The target is an Hsp20 family protein from a Candidatus Bathyarchaeota archaeon.

Target sequence: MKEPEPLIDIFQNGDNIMVVAELKGFRKENIKARVEKRRLVLSANAHGRSYHKILSLPKAVVPESMRMAYKNGVVEIILKKAIEAKAIKELAG

Starting nanobody, numbered sequentially along the chain: DVQLVESGGGLVQPGGSLRLSCAASGRTFSSLTMGWFRQAPGKEREFVVAILSDGITWDAVSLEGRFTISRDNAKNTVYLQINSLRPEDTAVYYCASANRKDAFGISLPRVYDYWGQGTLVTVSS

Backbone model:
């Protein structure tokens, strides 16, 4: 049996990206998340243990939209996708 | 109690499309979160996509948007549209339901209370 790297999953829908990570043995205040355009840096530190991961996101995101929850050893981070500058087009009607 | 019955599995060619259905029995279908999981031979059950009671969906990024969930509350049915099928999509596909309103943990099998028996999708190579 291995005590592996934490499981991390990335999900999305039309407006949002969600990152879910199993980070047992930490507290919410020990967990930090930072985003730059299309990267999420997730880290945690507690009692001589540390975790650090850089994750590539499928779309650029709005850093100010980040919401983080931590329950039962699971971190959930939700980010809103950034609007692409070329999306505006003349609409009929 | 909720009973779930999947259908629509079968043998398909690479590049093809397939639509799976999951008929739910019991009351309060419209208030349930519904999800699809899959399990390939020798592998762990894998999250594919989920739809919350308010219609918001979440899909696994690794599946590149090829899987679309929808629901028809009038028919107590949830669907999984699978496009651009690849041999690695060969798996038993499971429908599952959970009584929850938010997306926290919906990718984890243990969050789901009821499961169907599965329907086999085989993509020939």
């Amino acid at each position: 049996m291995k005590e592996p790297e934490p499981l991390i999953d990335i999900f999305q829908n039309g407006d949002n990206i969600m990152v879910v990570a199993e980070l047992k043995g930490f507290r919410k205040e020990n967990i930090k998340a930072r985003v730059e355009k299309r990267r999420l840096v997730l880290s945690a530190n507690a009692h001589g243990r540390s975790y650090h991961k850089i994750l590539s996101l499928p779309k650029a995101v709005v850093p100010e939209s980040m919401r983080m929850a931590y329950k039962n050893g699971v971190v959930e981070i939700i980010l809103k996708k950034a609007i692409e500058a070329k999306a505006i087009k003349e609409l009929a009607g | 109690d909720v009973q779930l019955v999947e259908s629509g599995g079968g043998l398909v060619q690479p590049g093809g499309s397939l639509r799976l259905s999951c008929a739910a029995s019991g009351r309060t279908f419209s208030s349930l979160t519904m999800g699809w999981f899959r399990q390939a031979p020798g592998k762990e059950r894998e999250f594919v996509v989920a739809i919350l009671s308010d219609g918001i969906t979440w899909d696994a990024v690794s599946l590149e948007g090829r899987f679309t969930i929808s629901r028809d509350n009038a028919k107590n049915t949830v669907y999984l549209q699978i496009n651009s099928l690849r041999p690695e999509d060969t798996a038993v596909y499971y429908c599952a339901s959970a009584n929850r309103k938010d997306a926290f943990g919906i990718s984890l099998p243990r969050v789901y209370d009821y499961w169907g028996q599965g329907t086999l999708v085989t993509v020939s190579s």

Every structure and every statement about binding here comes from computed predictions, not from measurement.

## Mutant 1: D59N, A103F, R110S

These edits changed the binder's Asp59 in CDR2 and Ala103 and Arg110 in CDR3, whose contacts were unknown because the starting design had no reliable pose. Against the target, the mutant showed essentially no change in predicted affinity and was set aside. Asn59 formed a backbone-to-backbone hydrogen bond with target Gln12, Phe103 lay against target Met18, Glu76 and Ile78, and Ser110 found no steady partner. Why these contacts brought no gain was unclear.

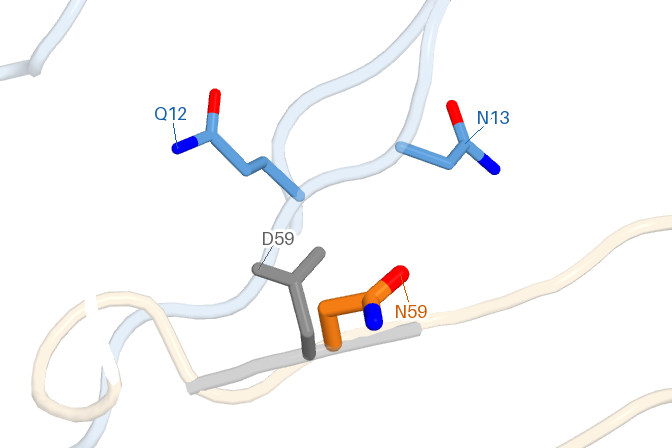
D59N near target Gln12 and Asn13, with the old side chain gray, the new one orange and target residues blue. These views use one predicted model apiece and draw its polar contacts as dashes; only those that persist from model to model count as bonds in the text.

## Mutant 2: T57V, W58F, S107Y

The binder's Thr57 and Trp58 in CDR2 and Ser107 in CDR3, also without assignable contacts, changed together. The prediction flagged a loss of affinity. No dependable pose emerged, and no single edit could be blamed.

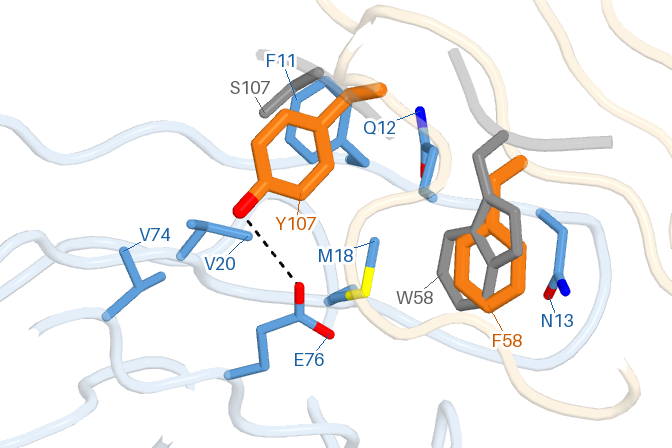
W58F and S107Y with target residues including Phe11, Met18, Val20 and Glu76.

## Mutant 3: W58Q

Here the binder's Trp58 alone became glutamine. Relative to the incumbent, still the starting design, this made a poorer predicted binder. The pose remained uncertain, but both mutants lacking the tryptophan had fared worse, suggesting that its broad aromatic ring was useful.

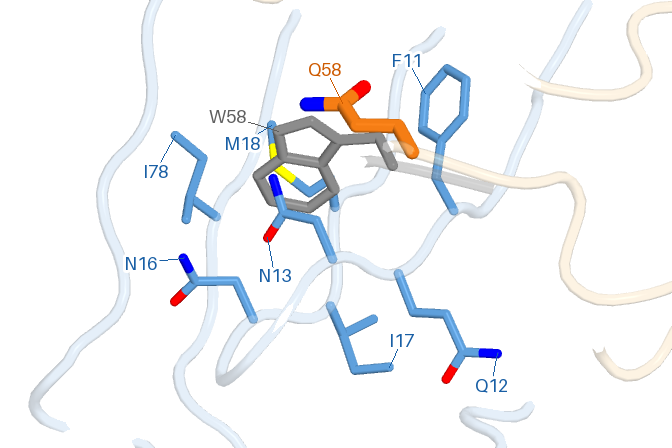
W58Q with target residues including Phe11, Gln12, Asn13 and Met18.

## Mutant 4: I56F

The binder's Ile56 in CDR2, with no known partner, became a larger, aromatic phenylalanine. In the model, this left the binder less sticky toward the target. There was again no trustworthy pose to explain why.

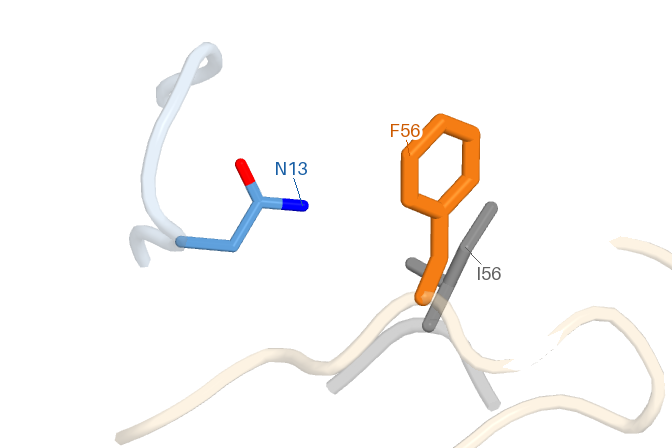
I56F beside target Asn13.

## Mutant 5: I56D, D59Y, I106L

Still on the unsettled starting design, CDR2 gained an acid at 56 and traded one for tyrosine at 59, while Ile106 in CDR3 became leucine. Predicted binding was greatly enhanced, and this mutant became the incumbent. Asp56 hydrogen-bonded to target Asn13, Tyr59 paired backbones with target Gln12, and Leu106 grazed target Phe11. A polar partner for Asn13 may have helped seat CDR2, although this comparison could not separate the edits.

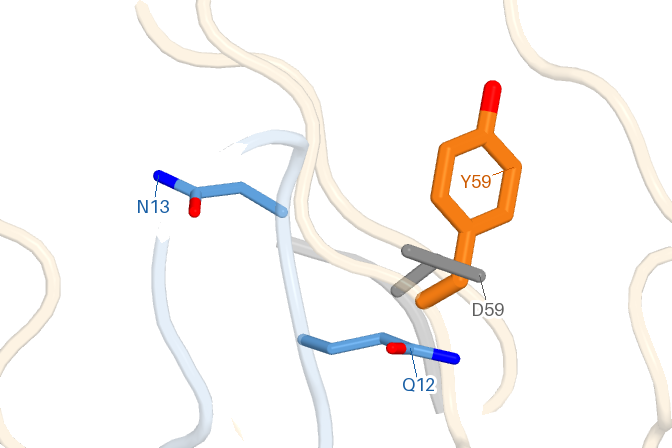
D59Y beside target Gln12 and Asn13.

## Mutant 6: A103W

The binder's Ala103, which lightly touched target Phe11, Met18 and Glu76, became tryptophan. The computed result was a large loss in affinity. For all its size, Trp103 only brushed Met18 and Glu76, so the rigid indole may have been hard to accommodate while adding little useful packing.

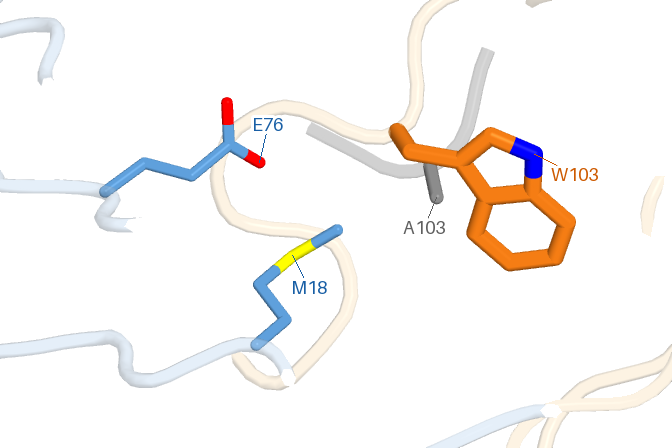
A103W beside target Met18 and Glu76.

## Mutant 7: D56N, F104R

These edits neutralized the binder's Asp56, the partner of target Asn13, and put arginine in place of CDR3's Phe104, which rested against target Lys71 and Glu76. The prediction pointed to a steep drop in affinity, and the pose became uncertain. A positive charge near Lys71 could have been unfavorable, but losing the acid might have been enough.

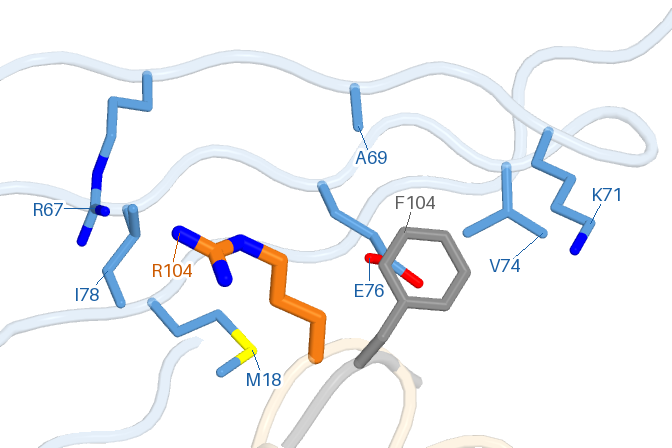
F104R with target residues including Arg67, Lys71, Val74 and Glu76.

## Mutant 8: W58S

The binder's Trp58, now spread across target Phe11, Gln12, Asn13, Asn16 and Met18, was cut back to serine. Compared with the incumbent, this made a far poorer predicted binder. No reliable pose survived, probably because serine could not replace the wide surface that the indole laid over the target's strands.

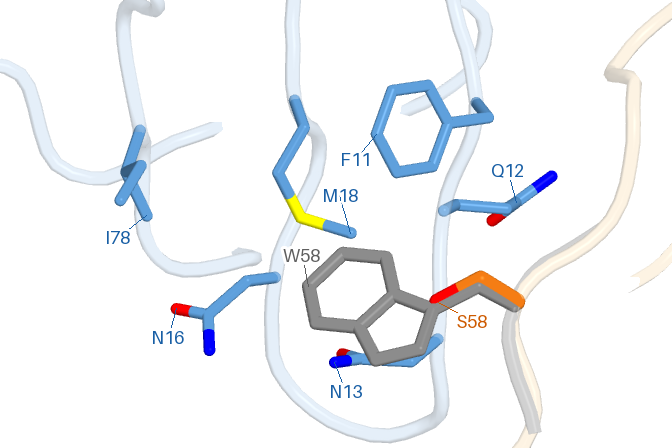
W58S with target Phe11, Gln12, Asn13, Asn16, Met18 and Ile78.

## Mutant 9: D56N

The binder's Asp56, hydrogen-bonded to target Asn13, became its neutral amide, this time with no other edit. The modelled binder was much less sticky. Asn56 held no steady contact, and new packing between the binder's Glu64 and target Gln12 did not compensate. Since the two side chains are nearly the same shape, the carboxylate's charge or its strength as a hydrogen-bond acceptor probably mattered.

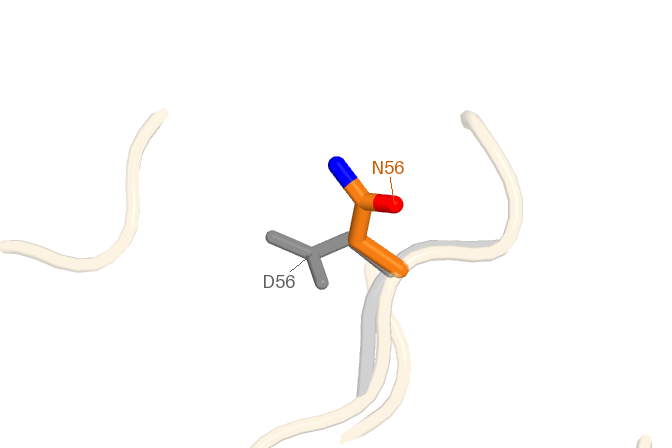
D56N, with the old binder laid onto the new pose and no target residue close enough to draw.

## Mutant 10: F104I, R110N

Isoleucine replaced the binder's Phe104, which lay against target Lys71 and Glu76, and asparagine replaced Arg110, which skimmed target Glu22 and Asn72. Predicted binding was sharply diminished. Ile104 retained only Glu76, and Asn110 had no lasting contact. A flat ring may cover the lysine's aliphatic stem better than a branched chain does, though either edit could have caused the loss.

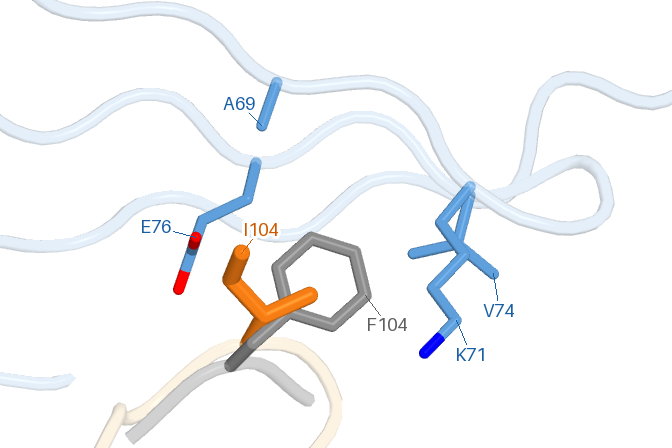
F104I with target Ala69, Lys71, Val74 and Glu76.

## Mutant 11: Y59F, S107G

The binder's Tyr59, paired through its backbone with target Gln12, lost its hydroxyl. Ser107, which hydrogen-bonded to target Asp9 and nestled against Asp9 and Phe11, became glycine. Together they gave a loss in predicted affinity. Phe59 kept the backbone bond, whereas Gly107 lost Asp9 and only grazed Phe11, making the serine edit the likelier, though unproven, cause.

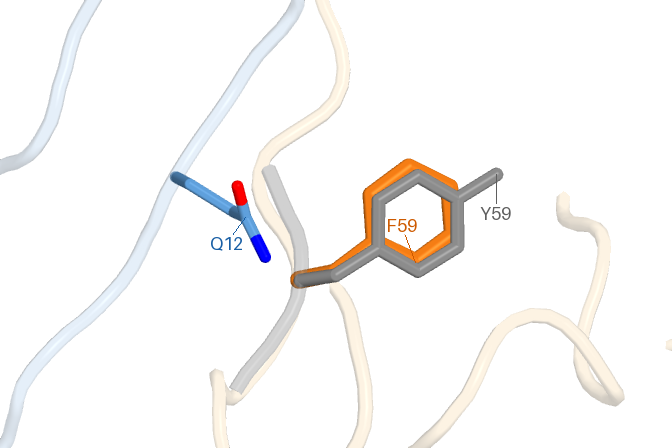
Y59F beside target Gln12.

## Mutant 12: Y59D

The binder's Tyr59, with its main-chain bond to target Gln12, reverted to the original aspartate. The prediction flagged an affinity gain, and this became the incumbent. The bond persisted, as it had with asparagine and phenylalanine, and the binder's Leu106 now sat firmly against target Phe11, perhaps reflecting better seating overall. The earlier large gain had therefore not needed the tyrosine, and only I56D and I106L went forward.

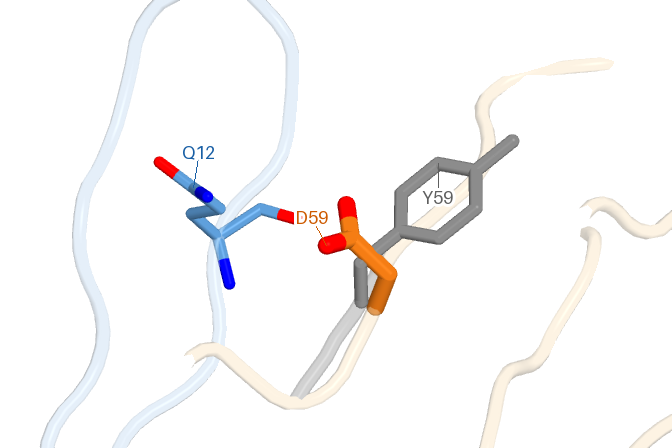
Y59D beside target Gln12.

## Mutant 13: T57S

The binder's Thr57, in glancing contact with target Gln12 and Asn13, lost a methyl group to become serine. This made a binder predicted to be about equivalent to the incumbent, which stayed in place. Ser57 made the same light contacts, suggesting that the methyl contributed little.

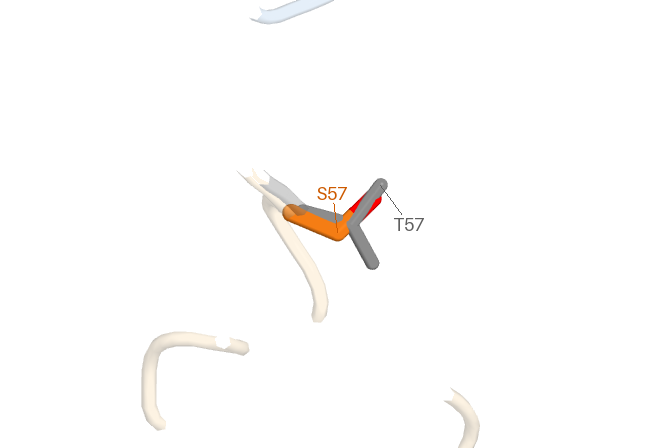
T57S, with no target residue close enough to draw.

## Mutant 14: D56E, T57I

The binder's Asp56, now both hydrogen-bonded to and resting against target Asn13, was lengthened to glutamate, and the lightly engaged Thr57 became isoleucine. In the model, the pair rendered the binder less sticky. Glu56 kept the hydrogen bond but lost the packing, while Ile57 still brushed target Gln12 and Asn13. The longer acid may have fitted less snugly, though the isoleucine could also have cost something.

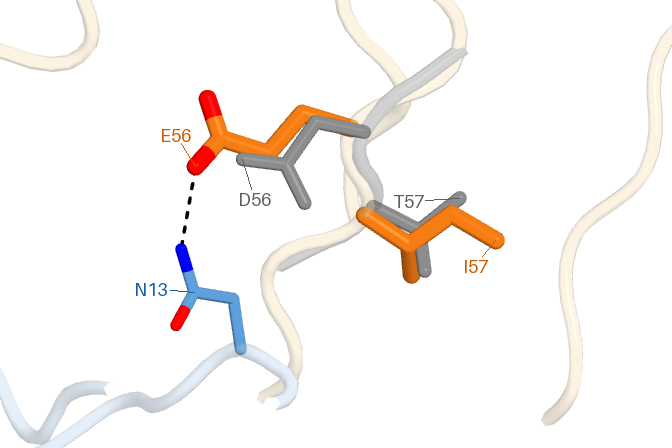
D56E and T57I beside target Asn13.

## Mutant 15: D56T, A103H, F104Q

Three binder residues changed: Asp56, the partner of target Asn13; Ala103, which skimmed target Phe11, Met18 and Glu76; and Phe104, which covered target Ala69, Lys71 and Glu76. Computed binding was greatly diminished.

His103 met Met18 and Glu76, hydrogen-bonding to the latter, and the binder's Thr57 gained a backbone hydrogen bond to Asn13. However, Thr56 only grazed Asn13, and Gln104 scarcely reached Lys71. The binder's Leu106, Ser107 and Leu108 also lost their packing against target Phe11, Asp9 and Val20, respectively. Loosening along CDR3 apparently outweighed the new bonds.

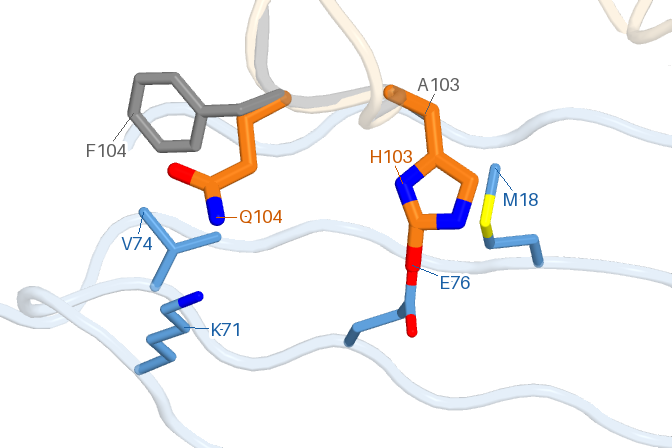
F104Q and A103H with target Met18, Lys71, Val74 and Glu76, the old binder laid onto the new pose.

## Mutant 16: S107N, L108V, R110Y

These CDR3 edits replaced Ser107, which engaged target Asp9 and Phe11; Leu108, which lay on target Val20 and Val74; and Arg110, by now salt-bridged to target Glu22. The mutant showed a large loss in predicted affinity.

The pose shifted, leaving Asn107 without a steady partner and Val108 just reaching target Glu76. Tyr110 settled on target Met18, Val20 and Glu76, with a hydrogen bond to Glu76. The binder's Phe104 traded target Lys71 for Ile78, its Gly105 lost a backbone hydrogen bond to Glu76, and its Leu106 lost packing against Phe11. The new contacts seemed a poor exchange for the loop's original arrangement.

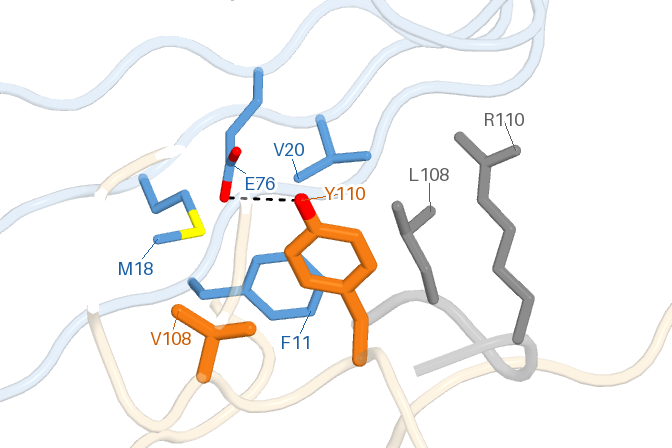
R110Y and L108V with target Phe11, Met18, Val20 and Glu76, the old binder laid onto the new pose.

## Mutant 17: D56G

Glycine removed the side chain with which the binder's Asp56 held target Asn13. The prediction indicated an affinity loss. Gly56 made no stable contact, which again suggested that a short acid suited this spot.

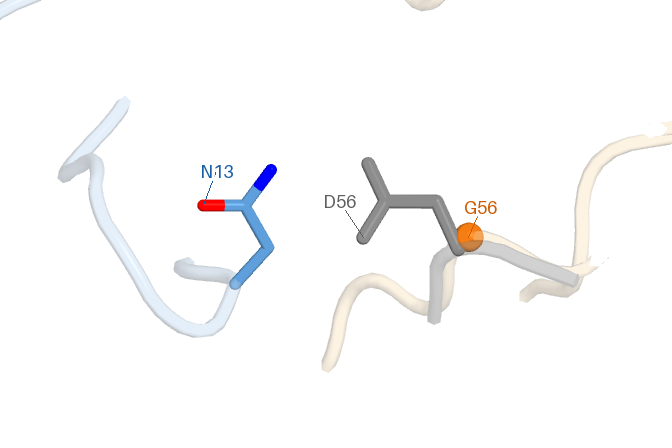
D56G beside target Asn13.

## Mutant 18: A103L

The binder's Ala103, still only brushing target Phe11, Met18 and Glu76, became leucine. This made a better predicted binder than the incumbent, and the edit was kept. Leu103 touched Met18 and Glu76 only lightly, so the contacts did not explain the gain. A medium-sized aliphatic chain may have fitted beside the methionine more comfortably than tryptophan had.

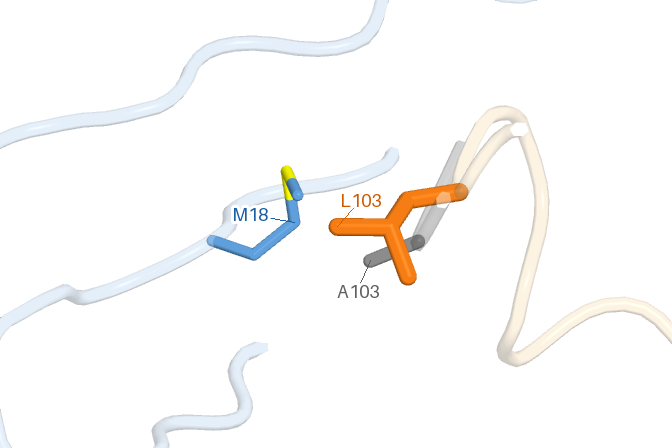
A103L beside target Met18.

## Mutant 19: T33H, A98L

The binder's Thr33 in CDR1 and Ala98 in CDR3, neither in steady contact with the target, both took larger side chains. The modelled binder became stickier and took over as the incumbent. Neither His33 nor Leu98 engaged the target steadily, so any effect was presumably indirect, perhaps through support of the binding loops. Their separate contributions were unknown.

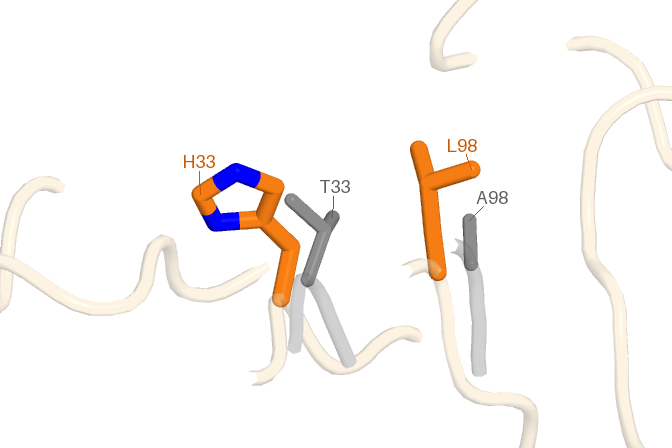
T33H and A98L, with no target residue close enough to draw.

## What the target wants

The best design overall was mutant 19, carrying T33H, I56D, A98L, A103L and I106L. It had a confidently modelled interface and was predicted to bind far better than the start.

Final sequence: DVQLVESGGGLVQPGGSLRLSCAASGRTFSSLHMGWFRQAPGKEREFVVAILSDGDTWDAVSLEGRFTISRDNAKNTVYLQINSLRPEDTAVYYCASLNRKDLFGLSLPRVYDYWGQGTLVTVSS

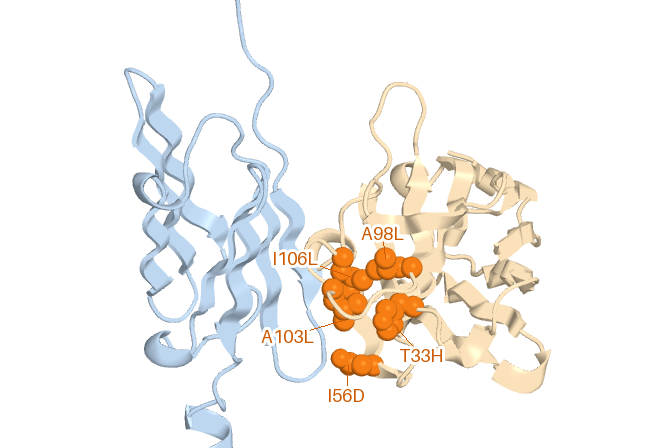
The whole final complex, with the target pale blue, the binder pale orange and side chains that differ from the start as orange spheres.

Along the target's stretch from Ile10 to Asn13, the predictions favored backbone pairing reinforced by side chains. The binder's Asp59 and framework Val61 made main-chain bonds with target Gln12 and Ile10, respectively, while framework Phe47 and Val61 both met target Phe11. CDR2 did best with a short acid at 56 for target Asn13, tryptophan at 58 spanning target Phe11 and Met18, and aspartate rather than tyrosine at 59.

In CDR3, the favored design put an aromatic Phe104 over target Ala69, Tyr70, Lys71, Val74 and Glu76, an aliphatic Leu106 on target Phe11, and Leu108 on target Val20, Glu22 and Val74. Polar contacts accompanied that packing: Ser107 hydrogen-bonded to target Asp9, the Gly105 backbone bonded to target Glu76, and Asp102 and Arg110 formed salt bridges with target Lys71 and Glu22. Leucine at binder position 103 and the His33 and Leu98 pair also helped in the models, despite little or no direct contact.

The predictions argued against replacing the binder's Asp56, shrinking Trp58 or placing tryptophan at 103. They also disfavored mutants that disturbed Phe104, Ser107 or Leu108, although those positions changed only alongside others. New contacts were not predicted to pay when they came at the expense of this network.